Side-chain changes in a minibinder against the DNA polymerase V autoproteolytic subunit

The target was the autoproteolytic subunit of translesion error-prone DNA polymerase V, from Enterobacteriaceae.

Target sequence: MTTSAFPSPATDYIEDAIDLVSSLIAHPSATYVMRASSDAMCEAAILPGSLLLVDTSLQPGDGDIVVARLLSGFMVKRLRLRPYPQLVADNPAYPAIRIEEEEGAHIVGVVTTVITLPPRHHVRAR

Starting binder sequence: LIRFFRYLMRLAEQGWTLKDFKRYLREQFGLSKDQARVVAQIAFGLAEEANLVPYSDEYRVKDVN

Co-folded model of the target and the binder:
């Protein structure tokens, strides 16, 4: 302990922020960070560039936002279990996907946290 | 919370790598290996989104559609 470290507002904020973020990560060894690349879930405040904390240890439930692996790649969608398991976009421009009709499809994990930066007015080159 | 990640994003802009972040978070704040990885990935992902760091496939978080 280097007690020459006086109480610093920057140091205090860092420690508080780390405590808060750590509480958001319930299962660190099963949690992965992914980035949304489409607006399929825009009504859930997930925009292109949003970061998603994905917990692979949780059992997905009806209405959860999930990341699924399909042959086409990863997708973020809302899970609807009735009348049958399907992946539904929170954007009417995207069709629902029946999980049983997609070869190799499975749910990777549940999105527990969304971090979204507000959009800028300029076109961003990424 | 925003101030914390802005601070980390500035470190990334100054040349800190994900490895540097992970070492810092583990050594200074006692985070576990996996906690530090997640926090570092958030910080670096935000820095990339804000165009503060060069595009790097090595540290890029995975994209989902």
């Amino acid at each position: 302990m280097t007690t020459s470290a006086f109480p610093s507002p920057a140091t205090d904020y860092i420690e508080d922020a780390i405590d808060l973020v750590s509480s958001l990560i319930a299962h660190p060894s099963a949690t992965y960070v992914m980035r949304a690349s489409s607006d399929a879930m825009c009504e859930a405040a997930i925009l292109p560039g949003s970061l998603l904390l994905v917990d692979t240890s949780l059992q997905p439930g009806d209405g959860d936002i999930v990341v699924a692996r399909l042959l086409s790649g990863f997708m973020v969608k809302r899970l609807r279990l009735r009348p049958y398991p399907q992946l539904v976009a929170d954007n009417p421009a995207y069709p629902a996907i029946r999980i049983e009709e997609e070869e190799g499809a499975h749910i990777v994990g549940v999105v527990t946290t969304v971090i979204t930066l507000p959009p800028r007015h300029h076109v961003r080159a990424r | 919370l925003i101030r914390f990640f802005r601070y980390l994003m500035r470190l990334a802009e100054q040349g800190w790598t994900l490895k540097d972040f992970k070492r810092y978070l583990r050594e200074q704040f006692g985070l576990s290996k996996d906690q530090a990885r997640v926090v570092a990935q958030i910080a670096f992902g935000l820095a990339e989104e804000a165009n503060l760091v060069p595009y790097s496939d090595e540290y890029r978080v995975k994209d989902v559609n």

All structures and binding outcomes here were predicted by computer, and none was measured.

The first variant, F5->I/L46->I/R60->W, was predicted to bind about as well as the starting design. In the binder's first helix, I5 lost the contact with target V21, while in the third helix, I46 met target I115 instead of L51 and L117. Loop residue W60 removed a positive charge near target R35 but found no stable partner. The starting design remained the current lead.

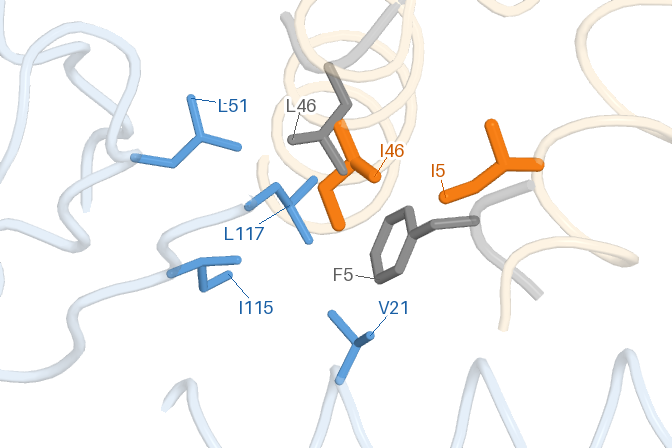
Binder changes L46->I and F5->I with target V21, L51, I115 and L117; old side chains are gray, new ones orange and target residues blue. Throughout, dashed lines are the polar contacts of just the one model drawn; the discussion ignores those that don't recur across predictions.

Q35->V/L46->E/K62->M was a poorer predicted binder. All three positions kept their partners: V35 in the third helix touched target P28, and M62 in the binder's C-terminal tail held target R35 and F74. E46, however, put a carboxylate against the hydrophobic target residues L51 and L117, a plausible cost that this combination did not isolate.

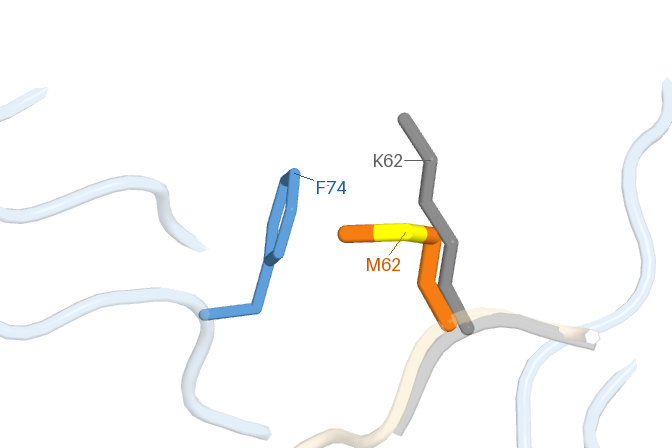
Binder change K62->M beside target F74.

Y7->D/N51->G/K62->P was predicted to bind much better and became the current lead. In the first helix, Y7 had only grazed target I14, whereas D7 hydrogen-bonded to target Y13. Nearby, binder F4 shifted onto target Y13, and binder F5 onto target L20 and L24. P62 traded target F74 for M34 and kept the backbone hydrogen bond to target R35, so proline may have stiffened the tail in a useful shape. Loop residue G51 lost only a marginal contact. No single change could take the credit.

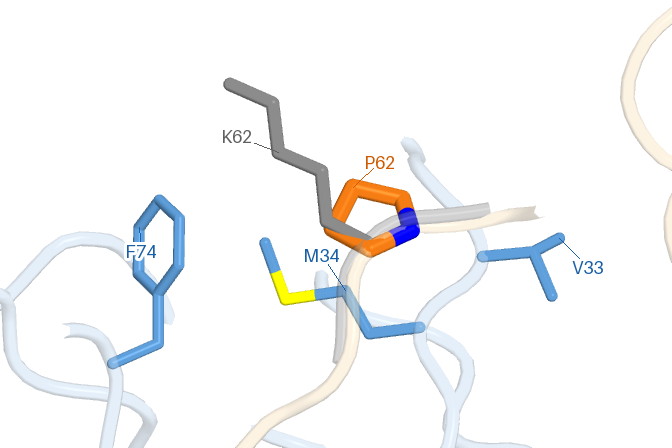
Binder change K62->P with target V33, M34 and F74.

W16->F/Q35->E/G45->A was expected to reduce affinity. Loop residue F16 lost target F6, and E35 kept target P28 but lost V21, perhaps because a charge suited that nonpolar surface poorly. In the third helix, A45 gained contact with target L51 and a backbone hydrogen bond to target R35, but binder F4 and F5 both lost contacts. The variant was dropped.

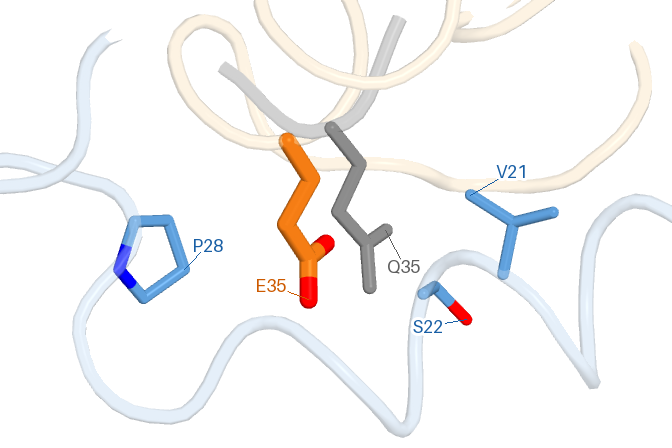
Binder change Q35->E near target V21, S22 and P28.

The single change R60->G gave a better predicted binder and was carried forward. In the current lead, R60 had no lasting target contact, and G60 only brushed target V33, so direct contacts explained little. Binder Y55 did settle against target R35, suggesting that glycine's backbone freedom let the tail lie more favorably.

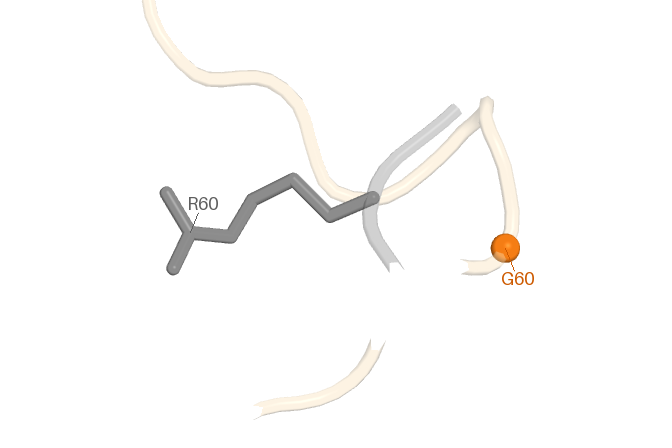
Binder change R60->G, with the old binder laid onto the new pose.

With L46->H, the binder was predicted to bind much worse. Histidine still reached target L51 and L117, and added I115. Its polar ring was probably a poor replacement for leucine among these aliphatic side chains, since burying polar atoms without hydrogen-bond partners is costly even when they fit.

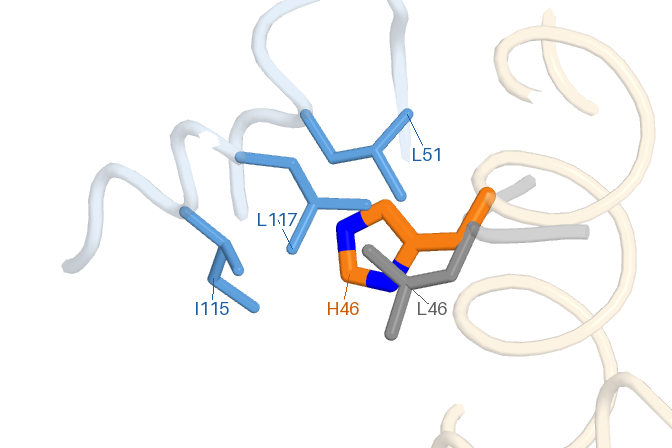
Binder change L46->H among target L51, I115 and L117.

F4->D/V64->M was a far poorer predicted binder. F4 had rested against target Y13 and A17, but D4 reached only target I14, and binder R3 and D7 also lost their hold on target Y13. In the tail, M64 kept its backbone hydrogen bonds but exchanged target M75 and V76 for V67. Either the lost aromatic ring or the longer tail side chain could have been responsible.

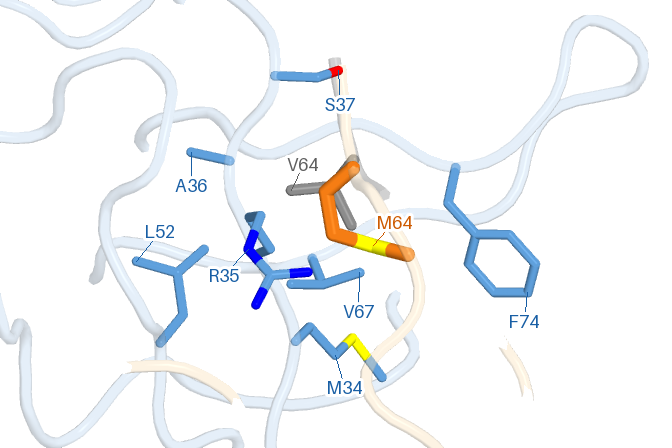
Binder change V64->M with target M34, R35, S37, V67 and F74.

V64->A left predicted binding essentially unchanged, and the current lead kept valine. Alanine lost target M34 but still touched F74, M75 and V76, and it preserved the backbone hydrogen bonds to target R35 and S37. This position therefore seemed to depend more on backbone pairing than on side-chain bulk.

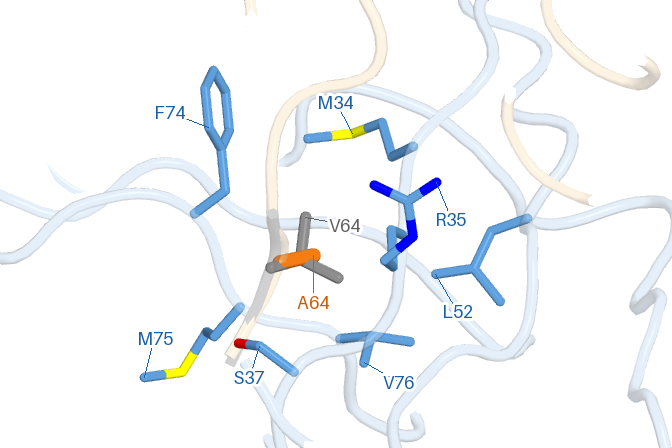
Binder change V64->A with target M34, R35, S37, F74, M75 and V76.

D7->E was predicted to bind worse. The charge was the same, but with one extra methylene the hydrogen bond to target Y13 disappeared, and binder F4 and F29 also left that tyrosine. Aspartate's shorter reach apparently helped organize this end of the interface.

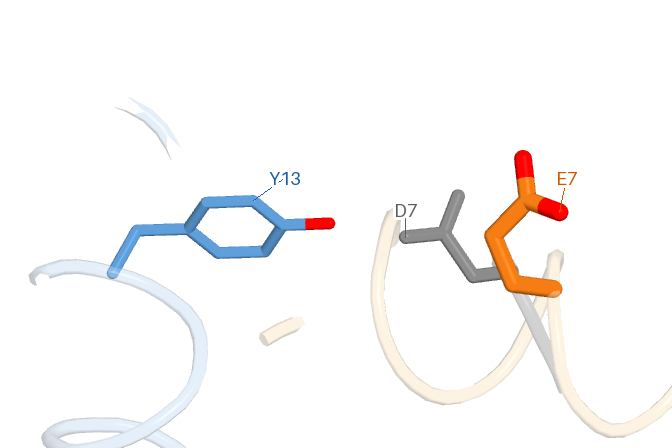
Binder change D7->E beside target Y13.

A large reduction in affinity was expected for R37->K/L46->F/A50->T, all in the third helix. R37 had hydrogen-bonded to the backbone of target P28 and T31, while lysine, lacking the broad guanidinium group, held neither. F46 kept target L51 but swapped L117 for I115, which binder I42 no longer reached. T50, like alanine, only skimmed target L117. Lost hydrogen bonds and crowding by the ring were both plausible causes.

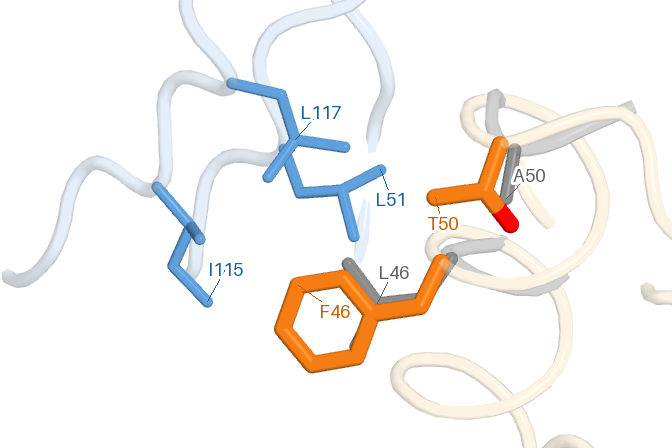
Binder changes L46->F and A50->T with target L51, I115 and L117.

I2->S/N65->M was expected to enhance affinity, and it became the current lead. Near the N-terminus, I2 had no consistent partner, and serine only just reached target L20. At the C-terminus, M65 gave up asparagine's hydrogen bond to target S37 while retaining backbone bonds to target S38 and F74. These contacts did not explain the gain.

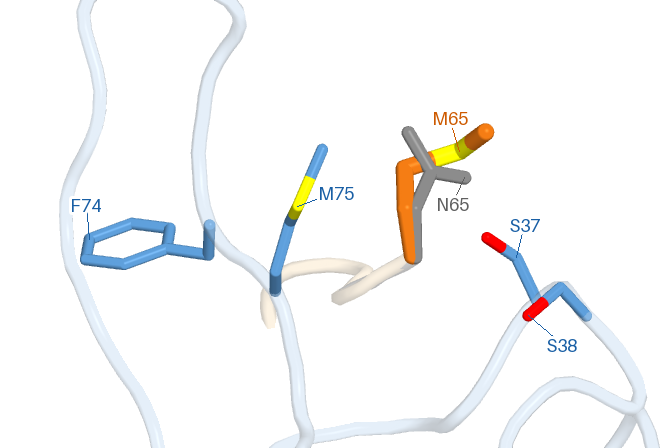
Binder change N65->M near target S37, S38, F74 and M75.

E49->Q made no appreciable difference to predicted binding and was not kept. Late in the third helix, E49 had formed a salt bridge with target R35. Glutamine instead hydrogen-bonded to the backbone of target G49, I115 and L117. An amide can donate hydrogen bonds as a carboxylate cannot, and these may have offset the lost charge pair.

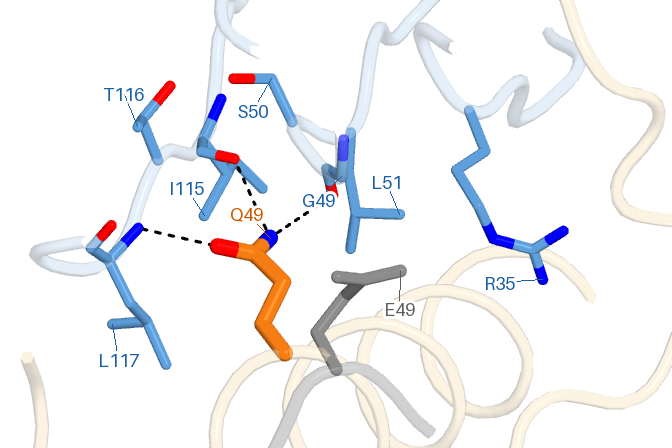
Binder change E49->Q with target R35, G49, I115 and L117.

F29->M/L46->H was predicted to bind worse. In the second helix, F29 had covered target Y13, I14 and A17, and the narrower methionine missed A17. H46 again sat among target L51, I115 and L117. Its earlier result made histidine the likelier cause, though the contacts did not show why the drop was smaller here.

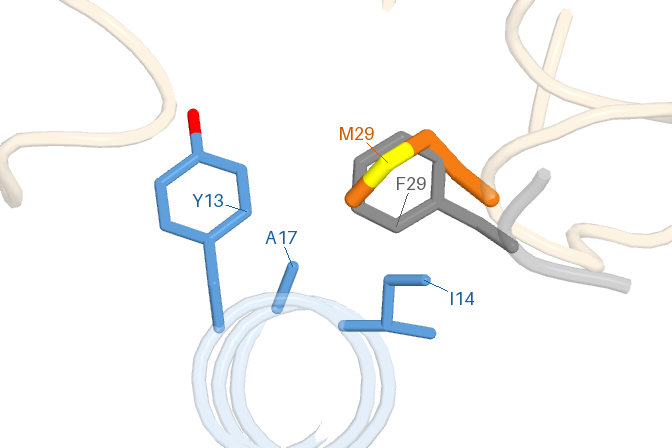
Binder change F29->M against target Y13, I14 and A17.

For E49->M/Y55->K, predicted affinity stayed about level, and the current lead stood. M49 exchanged the salt bridge for contact with target S50, L51, T116 and L117. In the tail, K55 still lay against target R35, now bringing a like charge close. The new packing may have balanced the poorer electrostatics, and the salt bridge from binder position 49 again looked replaceable.

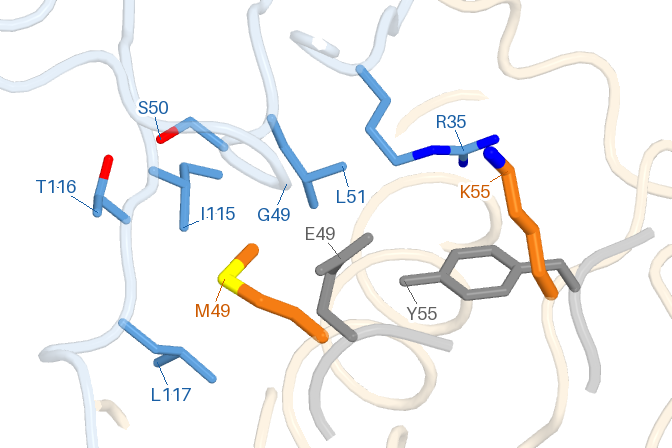
Binder changes E49->M and Y55->K with target R35, S50, L51, T116 and L117.

L31->V/D34->N/D63->H was a much poorer predicted binder. In the loop before the third helix, V31 touched target I18 instead of V21, while N34 in that helix kept target P28 and S29. In the tail, H63 made only glancing contact where aspartate had rested on target S37. Binder R3 and F5 also lost contacts, suggesting a wider shift that could not be assigned to one change.

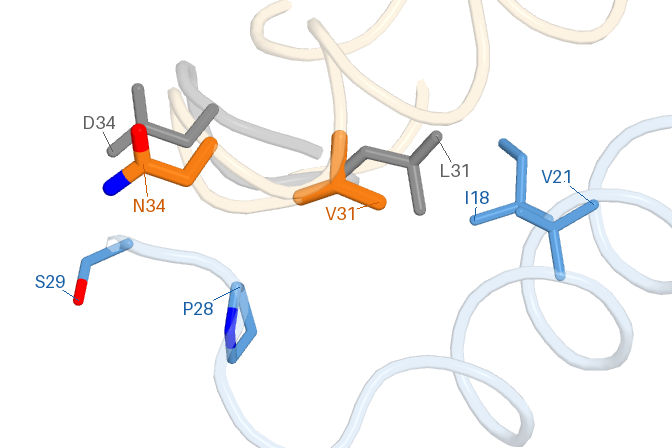
Binder changes D34->N and L31->V with target I18, V21, P28 and S29.

F4->L/D7->Y/V64->E was expected to reduce affinity sharply. L4 retained target Y13 and A17, but Y7 touched target Y13 without the hydrogen bond. E64 lost both valine's hydrophobic contacts and its backbone bonds to target R35 and S37. Because alanine had been tolerated there, a charge facing a nonpolar site seemed a likelier problem than the absence of valine.

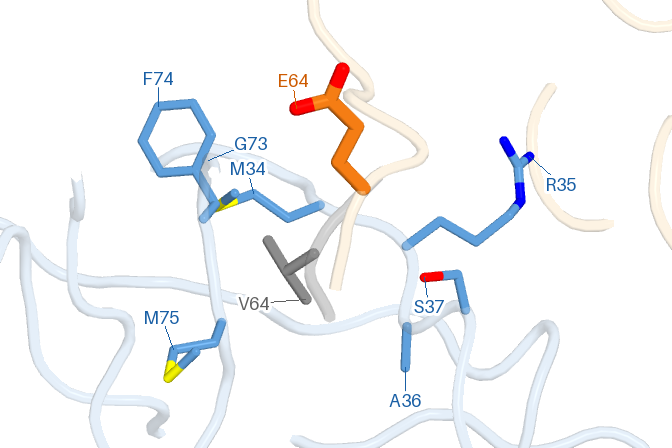
Binder change V64->E with target M34, R35, S37, F74 and M75.

V38->N/V39->L/G60->Y was predicted to bind far worse. In the third helix, N38 gained a hydrogen bond to the backbone of target P28, but it lost target T31 and placed a polar group by target I25. The larger L39 stayed on target V21, while Y60 removed glycine's flexibility without finding a partner. Binder F5 also left target L20 and L24. Any of the three changes could have contributed.

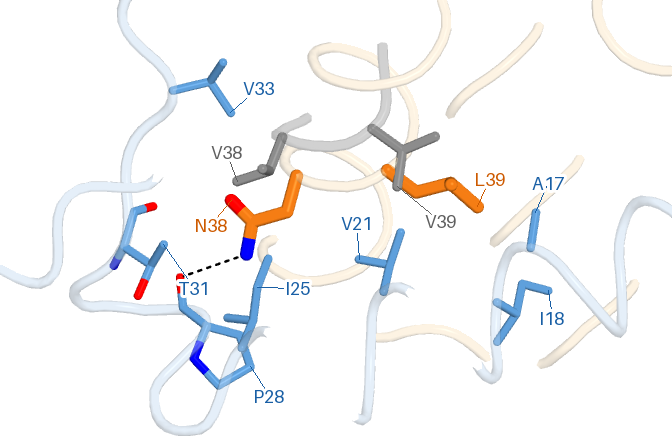
Binder changes V38->N and V39->L with target V21, I25, P28 and T31.

E48->D/D63->S gave a much poorer predicted binder. D48, in the third helix, kept the salt bridge to target R35, while S63 only grazed target S37. Binder F4 left target Y13, and binder F5 left target L20 and L24. The shorter acid may have pulled the helix out of position, or losing D63 may have unsettled the tail.

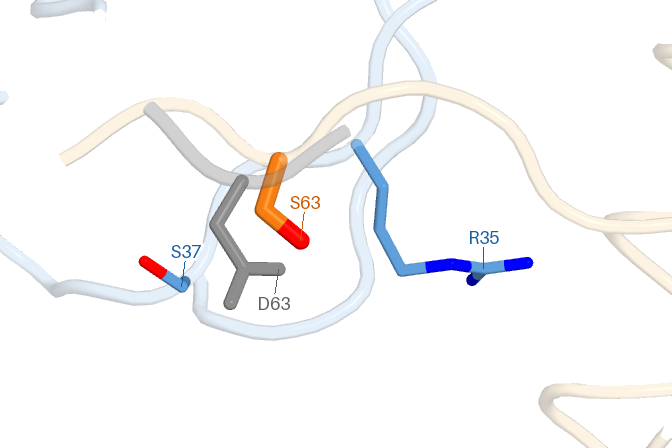
Binder change D63->S beside target R35 and S37.

The best design overall carried I2->S/Y7->D/N51->G/R60->G/K62->P/N65->M and was predicted to bind much better than the start, with a confidently modelled interface.

Final binder sequence: LSRFFRDLMRLAEQGWTLKDFKRYLREQFGLSKDQARVVAQIAFGLAEEAGLVPYSDEYGVPDVM

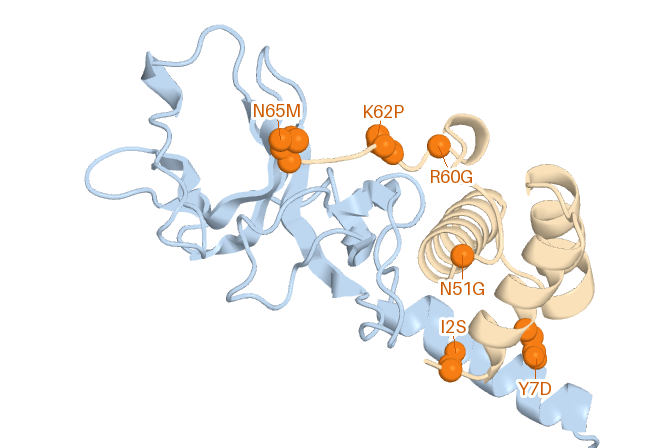
The whole final complex, with the target pale blue, the binder pale orange and side chains that differ from the start as orange spheres.

Taken together, the predictions favored a binder that held three parts of this target. Along the target's helical stretch from Y13 to L24, they favored aromatic binder residues F4, F5 and F29, with a short hydrogen-bonding acid at position 7, where glutamate was a poorer choice. Many poorer variants lost the contact between binder F5 and target L20, even when their changes lay far away in sequence.

In the binder's third helix, the predictions favored aliphatic V38, I42 and L46 against target I25, L53, I115, L51 and L117, alongside binder R37 bonding to the target backbone and binder E48 pairing with target R35. Histidine at position 46 was the clearest thing to avoid, and glutamate and phenylalanine there appeared only in poorer combinations. Position 49 tolerated glutamine or methionine.

In the binder's tail, they favored backbone pairing with target R35, S37 and F74, with glycine at 60, proline at 62, aspartate at 63 and a small nonpolar residue at 64 rather than a long or charged one. Of these tail preferences, only the benefit of G60 and the tolerance of A64 were isolated, and the rest were inferred from combined changes.